# Editing a minibinder against a Dinghuibacter protein

The target was a collagen triple helix repeat protein from Dinghuibacter, or possibly one domain of it. The modelled site spanned several strands and nearby loops and helices, mixing hydrophobic, polar and acidic side chains.

Target sequence: MVLPACTKTGATGPKGATGNANIQYSAWDSTFSGTYATWSVPALTPGVLDSSIVLVFVRQNGYVYQLPYDNVNGSGFYINDLLNTGIITLSCNSGYNLNQFAFRYMIAPGNTVITGLPMDYQSLTSRFGIAP

Starting minibinder, 93 residues: SDDDAEEVIDILRDIYNAAIASGEPATDEQRRAAVRKVERAIRIIEDDDRYRDIVERLESLSQRLSRPPNQSPAIAQQHYRLTIEGIIIALQQ

Backbone model:
């Protein structure tokens, strides 16, 4: 499978070149709407939920933030994620709409060495060879 | 009810004072104690549809407190603080 920058790659192998982990990740998904959405993510098995590093990101206008996002000292805008078997539930407060955003998840094995590294989106994509 | 919202606020202030206010990253024990308190807060309001959004935010907070901190401890602590403050503000409306 050819692995373009903005699409979900296969479950294993093509981007394990960092030596730390095989990272599973989605493409950016901008199909959600309303204040509440359910994202089907079969990769979220009970084993993954128990022992893996699961990260969810939101993008708006080129800026990327990790969820949960909460701007309590400004507008009070929030976006939450809730992880369950096979599902990421996304929500935001009334007055906003999820259709303004794109979302991406990343799943790393729990034995991934992340000590001493920044966990921001740019650092993660650079370290693990993931197209931004 | 107003009484239920105030009880949840009191629980959240307890978590803040016990694990957040010092400025130091929460210990494993502090996070586990906070999880129990968040679960108690959920039980107080989970059957009231008015608080559905709050329950989801509390469930998300419980999940973050329960997982190993795979982010910088300082970033995790900021997320706990902001989530707690946001929920308290929402409950006071």
């Amino acid at each position: 499978m050819v692995l373009p920058a903005c699409t979900k790659t296969g479950a294993t192998g093509p981007k394990g070149a960092t030596g730390n982990a095989n990272i599973q990740y989605s493409a950016w998904d901008s199909t959600f709407s309303g204040t509440y959405a359910t994202w089907s993510v079969p990769a979220l098995t009970p084993g993954v939920l128990d022992s893996s590093i699961v990260l969810v990101f939101v993008r708006q206008n080129g800026y990327v933030y990790q969820l949960p996002y909460d701007n309590v000292n400004g507008s009070g805008f929030y976006i939450n994620d809730l992880l369950n078997t096979g599902i990421i539930t996304l929500s935001c407060n009334s007055g906003y709409n999820l259709n303004q955003f794109a979302f991406r998840y990343m799943i790393a094995p729990g034995n991934t060495v992340i000590t001493g590294l920044p966990m921001d989106y740019q650092s993660l994509t650079s370290r693990f060879g993931i197209a931004p | 009810s107003d009484d239920d919202a105030e009880e949840v606020i009191d629980i959240l202030r307890d978590i803040y004072n016990a694990a957040i206010a010092s400025g130091e990253p929460a210990t494993d024990e502090q996070r586990r104690a906070a999880v129990r308190k968040v679960e108690r807060a959920i039980r107080i309001i989970e059957d009231d549809d008015r608080y559905r959004d709050i329950v989801e935010r509390l469930e998300s907070l419980s999940q973050r407190l329960s997982r190993p901190p795979n982010q910088s401890p300082a970033i995790a602590q900021q997320h706990y603080r902001l989530t707690i403050e946001g929920i308290i503000i929402a409950l006071q409306q």

All structures and binding outcomes here were predictions, with no measured affinities behind them. A script made each candidate by editing the best design so far, called the parent. The first parent had no reliable pose on the target.

## 1. Positions 85 and 86

With tryptophan in place of Glu85 and proline in place of Gly86, the candidate underperformed the parent in silico. Neither design docked convincingly. Proline may have disturbed the binder's helix 4, but its effect was not isolated.

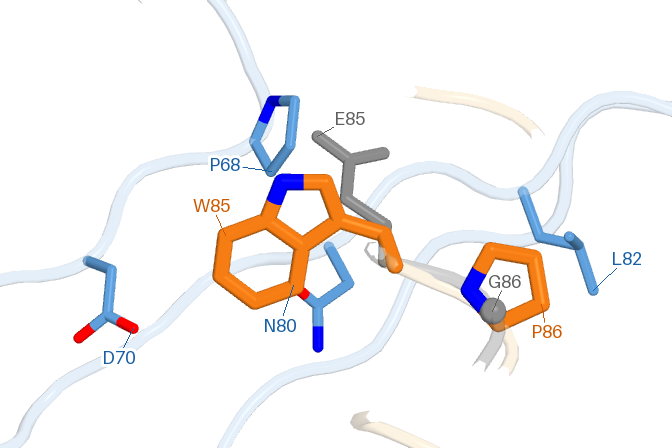
Glu85 to tryptophan and Gly86 to proline, with the old binder overlaid on the new pose, old side chains gray, new ones orange, and target Pro68, Asp70, Asn80 and Leu82 blue. These views use one predicted model apiece and draw its polar contacts as dashes; the discussion ignores those that don't recur across predictions.

## 2. Positions 60 and 83

Aspartate in place of Ser60, paired with isoleucine in place of Thr83, underperformed in silico. The edits added charge to helix 3 and removed a hydroxyl from helix 4, but no trustworthy contacts were available to explain the result.

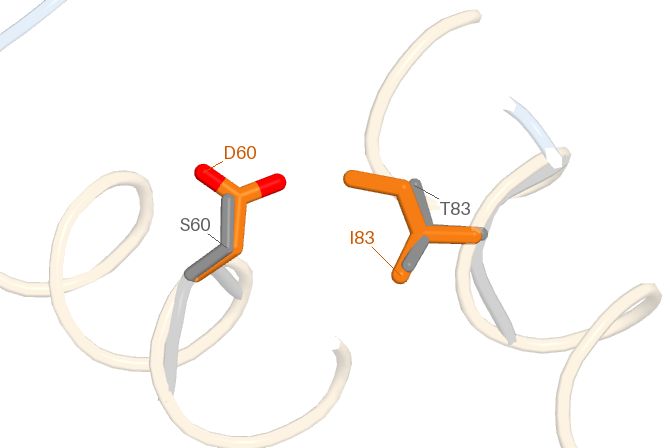
Ser60 to aspartate and Thr83 to isoleucine, with the old binder overlaid on the new pose and no target residue nearby.

## 3. Position 64

This candidate carried asparagine in place of Arg64 and underperformed in silico. A long, positive side chain on helix 3 became short and neutral. With both poses uncertain, the cause remained open.

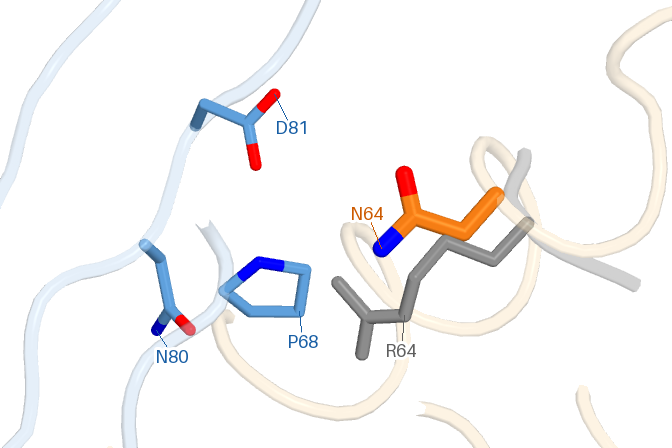
Arg64 to asparagine, with target Pro68, Asn80 and Asp81.

## 4. Positions 82 and 85

Phenylalanine in place of Leu82 and arginine in place of Glu85 together underperformed in silico. Helix 4 gained an aromatic ring and a reversed charge, still without a credible pose. The starting design remained the parent.

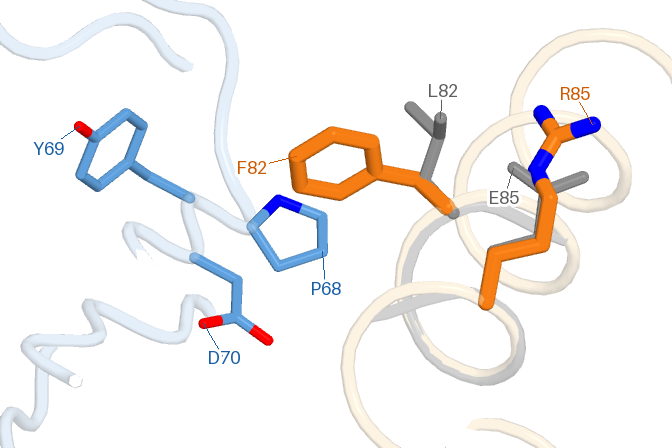
Leu82 to phenylalanine and Glu85 to arginine near target Pro68, Tyr69 and Asp70, with the old binder overlaid on the new pose.

## 5. Position 74

With proline in place of Ala74, the candidate outperformed the start by a wide margin in silico and became the parent. A well-defined pose emerged, although the new proline made no consistent contact with the target. Proline restricts the backbone, so it may have helped by holding this binder loop in a useful shape.

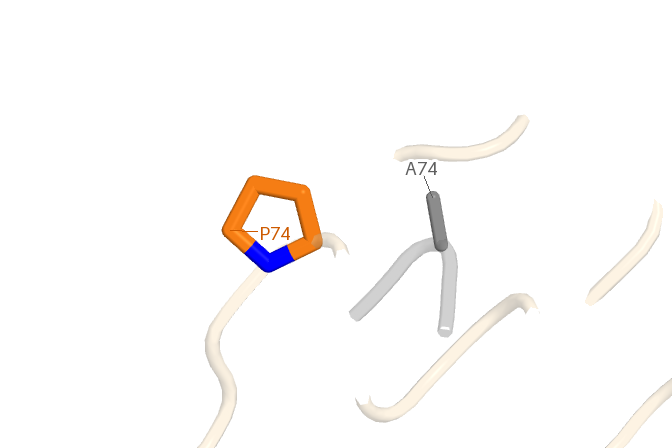
Ala74 to proline, with no target residue close enough to draw.

## 6. Position 85

Leucine in place of Glu85 greatly underperformed the new parent in silico. The glutamate had rested against target Val72, and with leucine the pose became uncertain. A hydrophobic residue would seem a natural partner for valine, so that contact alone did not explain the loss.

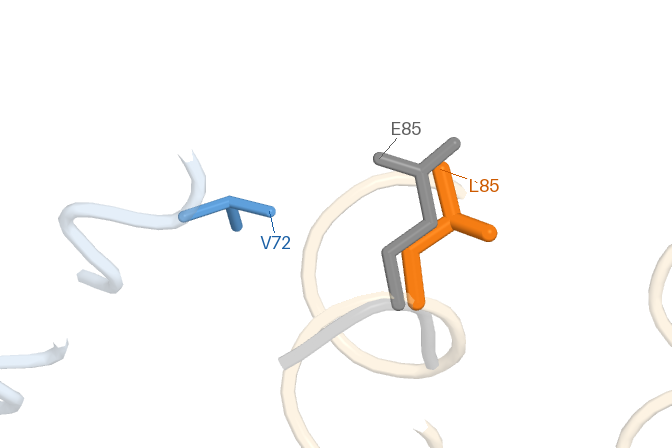
Glu85 to leucine beside target Val72, with the candidate overlaid on the parent's pose.

## 7. Position 57

Proline in place of Arg57 roughly matched the parent in silico and was not kept. The arginine had formed a salt bridge with target Asp70 and lain against target Tyr78 and Asn80. Proline instead met target Pro118 and Asp120 in a different pose, so the tie said little about arginine's value in the original one.

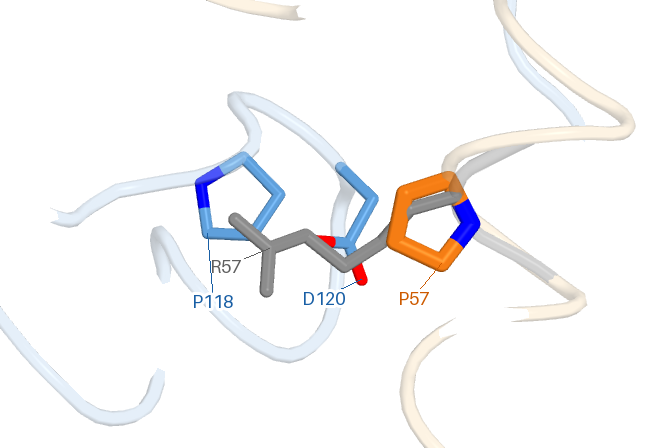
Arg57 to proline near target Pro118 and Asp120, with the old binder overlaid on the new pose.

## 8. Positions 68 and 86

The next candidate had asparagine in place of both the binder's Pro68 and Gly86, and it underperformed heavily in silico. The proline had made no lasting target contact, and the glycine had only grazed target Asp70 and Val72, yet the reliable pose disappeared. An effect on the binder's own shape was one possible cause.

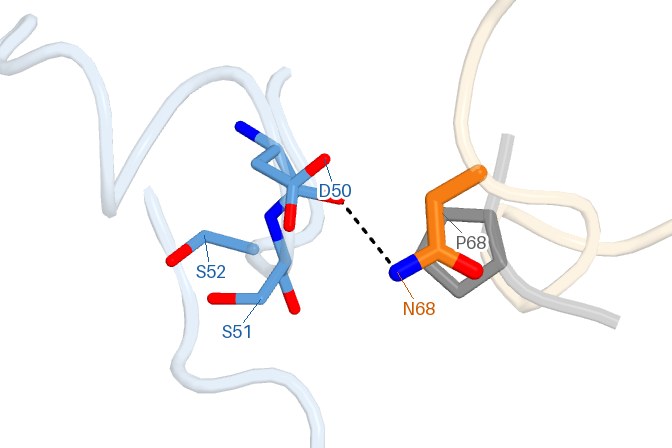
Binder Pro68 to asparagine, with target Asp50, Ser51 and Ser52.

## 9. Positions 64 and 85

Valine in place of Arg64, alongside methionine in place of Glu85, sharply underperformed in silico. The arginine had made a salt bridge with target Asp81 and a hydrogen bond to the backbone of target Leu67. Valine's side chain could supply neither, and no dependable pose remained. However, replacing Glu85, the neighbor of target Val72, had already proved costly alone.

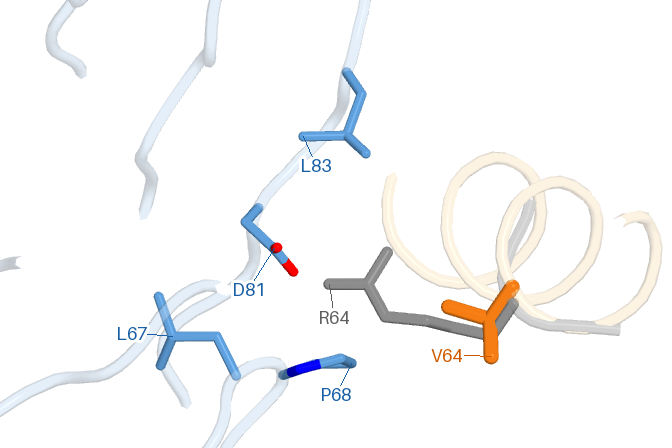
Arg64 to valine near target Leu67, Pro68, Asp81 and Leu83, with the candidate overlaid on the parent's pose.

## 10. Positions 63 and 79

With asparagine in place of Gln63 and isoleucine in place of His79, the design underperformed in silico. Position 63 kept its hydrogen bond to the backbone of target Leu83, but its packing moved from that residue to target Leu82. Isoleucine, like histidine, touched target Gln66 and Pro68. The pose shifted, with no clear culprit among the contacts.

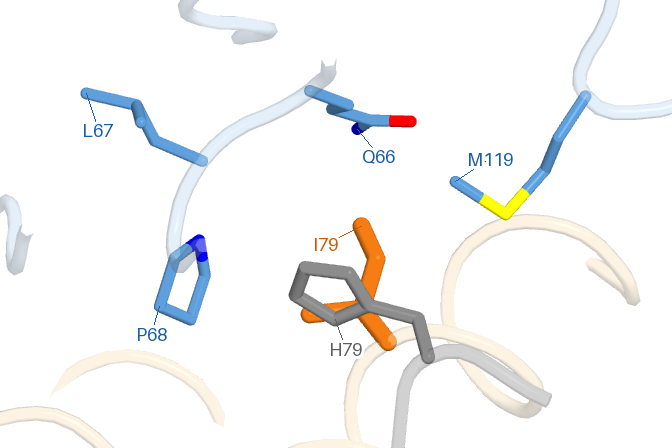
His79 to isoleucine, with target Gln66, Leu67, Pro68 and Met119.

## 11. Position 82

Phenylalanine in place of the binder's Leu82, this time alone, outperformed the parent in silico and was kept. Leucine had only brushed target Asp70 and Val72, whereas the larger ring settled against that valine. Binder Thr83 also gained a hydrogen bond to target Asp70, suggesting a closer fit for helix 4.

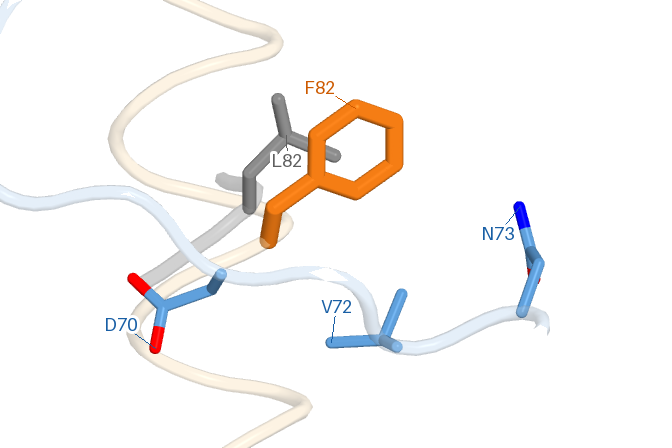
Binder Leu82 to phenylalanine, with target Asp70, Val72 and Asn73.

## 12. Positions 63 and 64

Glutamate in place of Gln63 and isoleucine in place of Arg64 underperformed by a large margin in silico. The glutamine had engaged target Leu82 and Leu83, and the arginine target Leu67, Pro68 and Asp81. The candidate had no reliable pose, perhaps because it removed a positive charge and added a negative one near that aspartate.

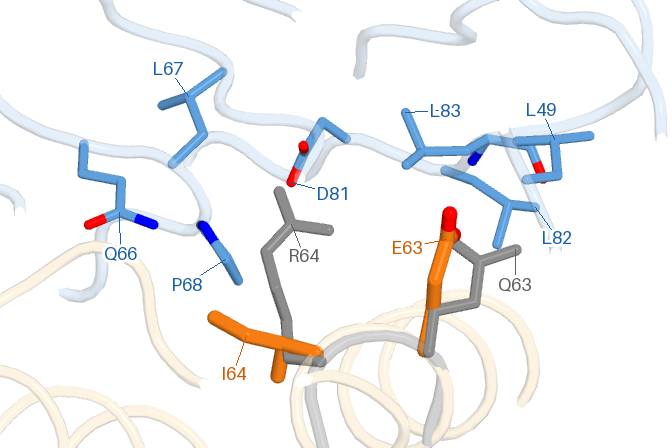
Gln63 to glutamate and Arg64 to isoleucine near target Leu67, Pro68, Asp81, Leu82 and Leu83, overlaid on the parent's pose.

## 13. Positions 56 and 75

A candidate with phenylalanine in place of Glu56 and asparagine in place of Ile75 outperformed in silico, and both edits were carried forward. Glu56 had bonded through its backbone to target Asn80, while the ring nestled among target Tyr36, Asn80, Asp81, Leu82, Thr89 and Ser91. Asn75 formed a hydrogen bond with target Gln66, where isoleucine had lacked a steady partner.

The pose shifted, bringing binder Gln71 to target Asp50 and Ser51, though Arg64 lost its bond to target Leu67. Either edit could have contributed to the gain.

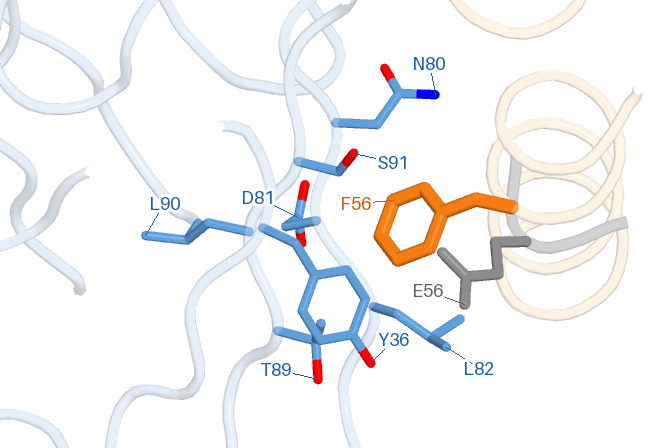
Glu56 to phenylalanine, with target Tyr36, Asn80, Asp81, Leu82, Thr89 and Ser91.

## 14. Positions 79 and 89

Glutamine in place of His79, with valine in place of Ile89, outperformed in silico and gave the next parent. Glutamine kept histidine's contact with target Pro68 but not Gln66, and valine stayed against target Val72. The benefit may have arisen elsewhere, as binder Asp53 gained a hydrogen bond to the backbone of target Ser94, Arg57 met target Asn80, and Glu59 met target Leu82.

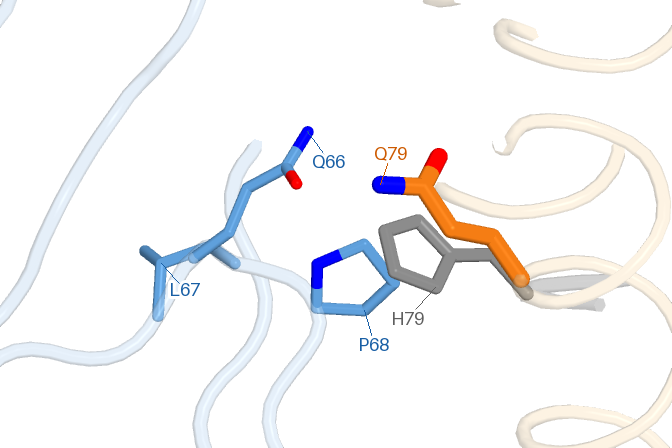
His79 to glutamine, with target Gln66, Leu67 and Pro68.

## 15. Position 57

Isoleucine in place of Arg57 strongly underperformed in silico. It preserved the packing against target Tyr78 and Asn80 but gave up the salt bridge to target Asp70. New contacts elsewhere did not compensate, suggesting that this pose relied on the charge pair.

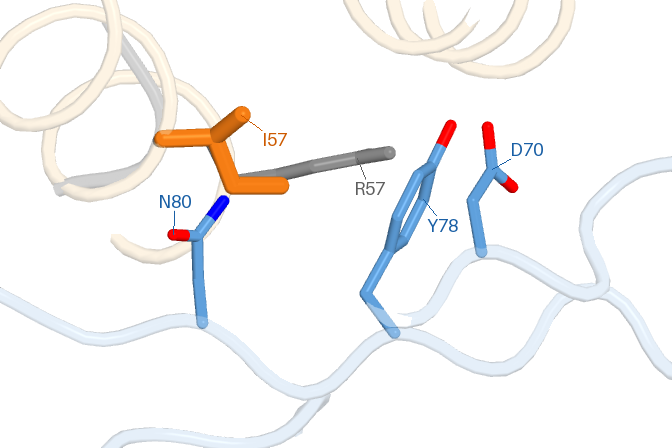
Arg57 to isoleucine, with target Asp70, Tyr78 and Asn80.

## 16. Position 53

With tyrosine in place of Asp53, the candidate ran about level with the parent in silico and was set aside. Aspartate had touched target Tyr78 and hydrogen-bonded to target Ser94. Tyrosine bonded to target Thr35 and leaned on target Tyr36 and Ser94, while binder Arg57, Glu59 and Arg64 lost contacts. Gains and losses apparently balanced.

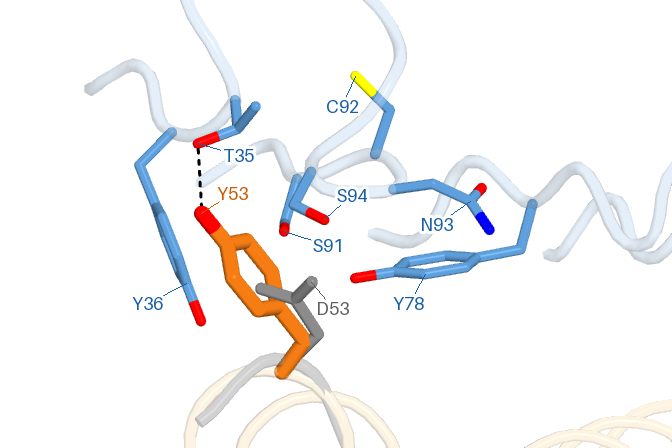
Asp53 to tyrosine, with target Thr35, Tyr36, Tyr78 and Ser94.

## 17. Position 56

Glutamine in place of Phe56 underperformed markedly in silico. Of the broad target patch under the ring, glutamine reached only Tyr36. This large loss from a single edit pointed to the value of a bulky aromatic surface here.

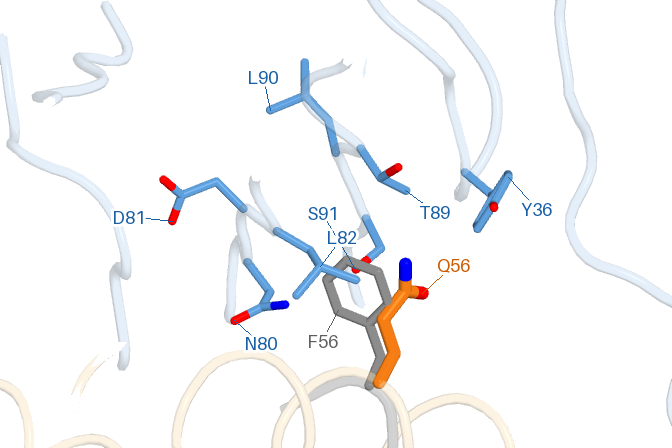
Phe56 to glutamine, with target Tyr36, Asn80, Asp81, Leu82, Thr89 and Ser91.

## 18. Positions 56 and 75

Arginine in place of Phe56, combined with serine in place of Asn75, greatly underperformed in silico. Serine retained the hydrogen bond to target Gln66, but arginine touched only target Tyr36. The missing ring was the likelier cause, with a long, flexible chain seemingly a poor substitute.

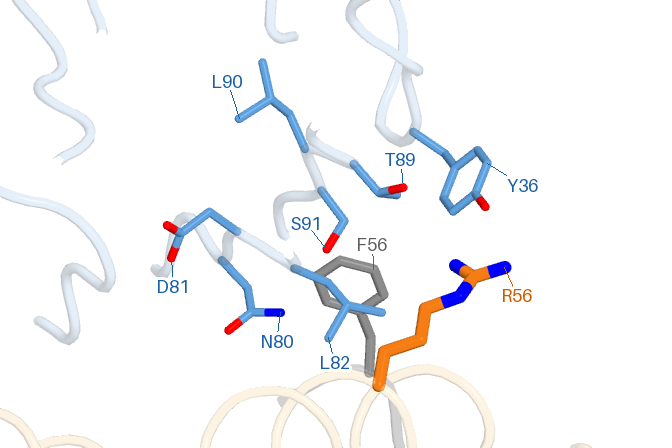
Phe56 to arginine, with target Tyr36, Asn80, Asp81, Leu82, Thr89 and Ser91.

## 19. Positions 59 and 67

With threonine in place of Glu59 and asparagine in place of Arg67, the candidate underperformed by a wide margin in silico. Threonine still met target Leu82, while position 67 lost a faint contact with target Leu83. The bond from binder Arg64 to target Leu67, present again in the parent, also vanished. Candidate 16 had tolerated that loss, so the contacts left much of the drop unexplained.

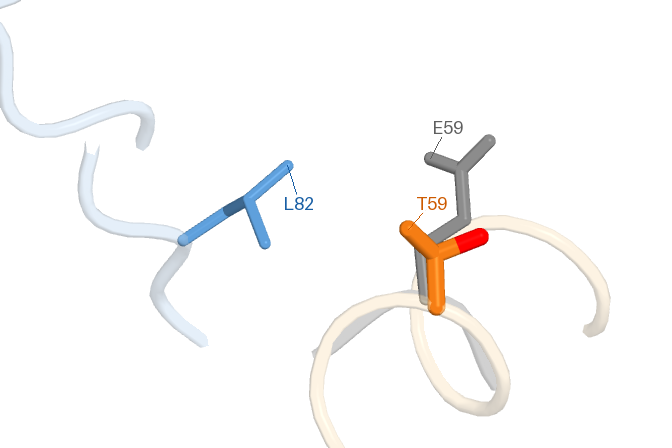
Glu59 to threonine, with target Leu82.

## What the predictions favored

Candidate 14 was the best overall and far outperformed the start in silico. It carried the new residues Phe56, Pro74, Asn75, Gln79, Phe82 and Val89.

Final sequence: SDDDAEEVIDILRDIYNAAIASGEPATDEQRRAAVRKVERAIRIIEDDDRYRDIVFRLESLSQRLSRPPNQSPPNAQQQYRFTIEGIIVALQQ

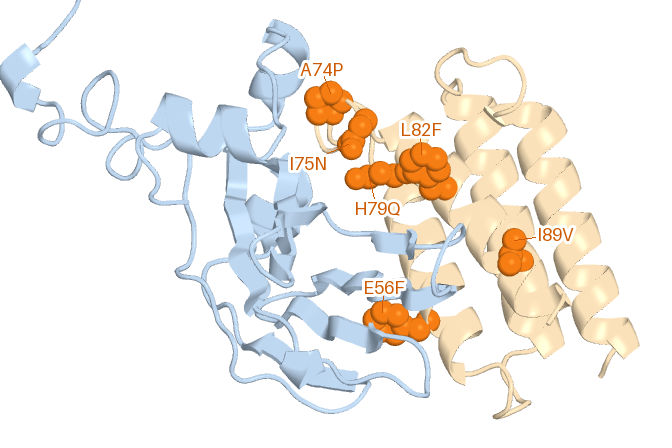
The final complex, with the target pale blue, the binder pale orange and side chains that differ from the start as orange spheres.

The binder's helix 3 carried much of the predicted interface. The clearest preferences were an aromatic ring at 56, covering the patch around target Tyr36 and Leu82, and, in this pose, arginine at 57, facing target Asp70. Arg64 paired with target Asp81 and Gln63 bonded to the backbone of target Leu83, although those contacts were tested only through paired edits. Position 53 accepted either aspartate or tyrosine.

Beyond that helix, the predictions favored proline at 74, which finally lay against target Met119, and phenylalanine at 82. With less direct support, they also favored a hydrogen-bonding side chain at 75 for target Gln66, glutamine at 79 beside target Pro68, and valine at 89 beside target Val72.

They argued against flexible polar replacements for the binder's Phe56, branched hydrophobic replacements for Arg57 or Arg64, and exchanging Glu85, even for a residue that looked better suited to its hydrophobic neighbor.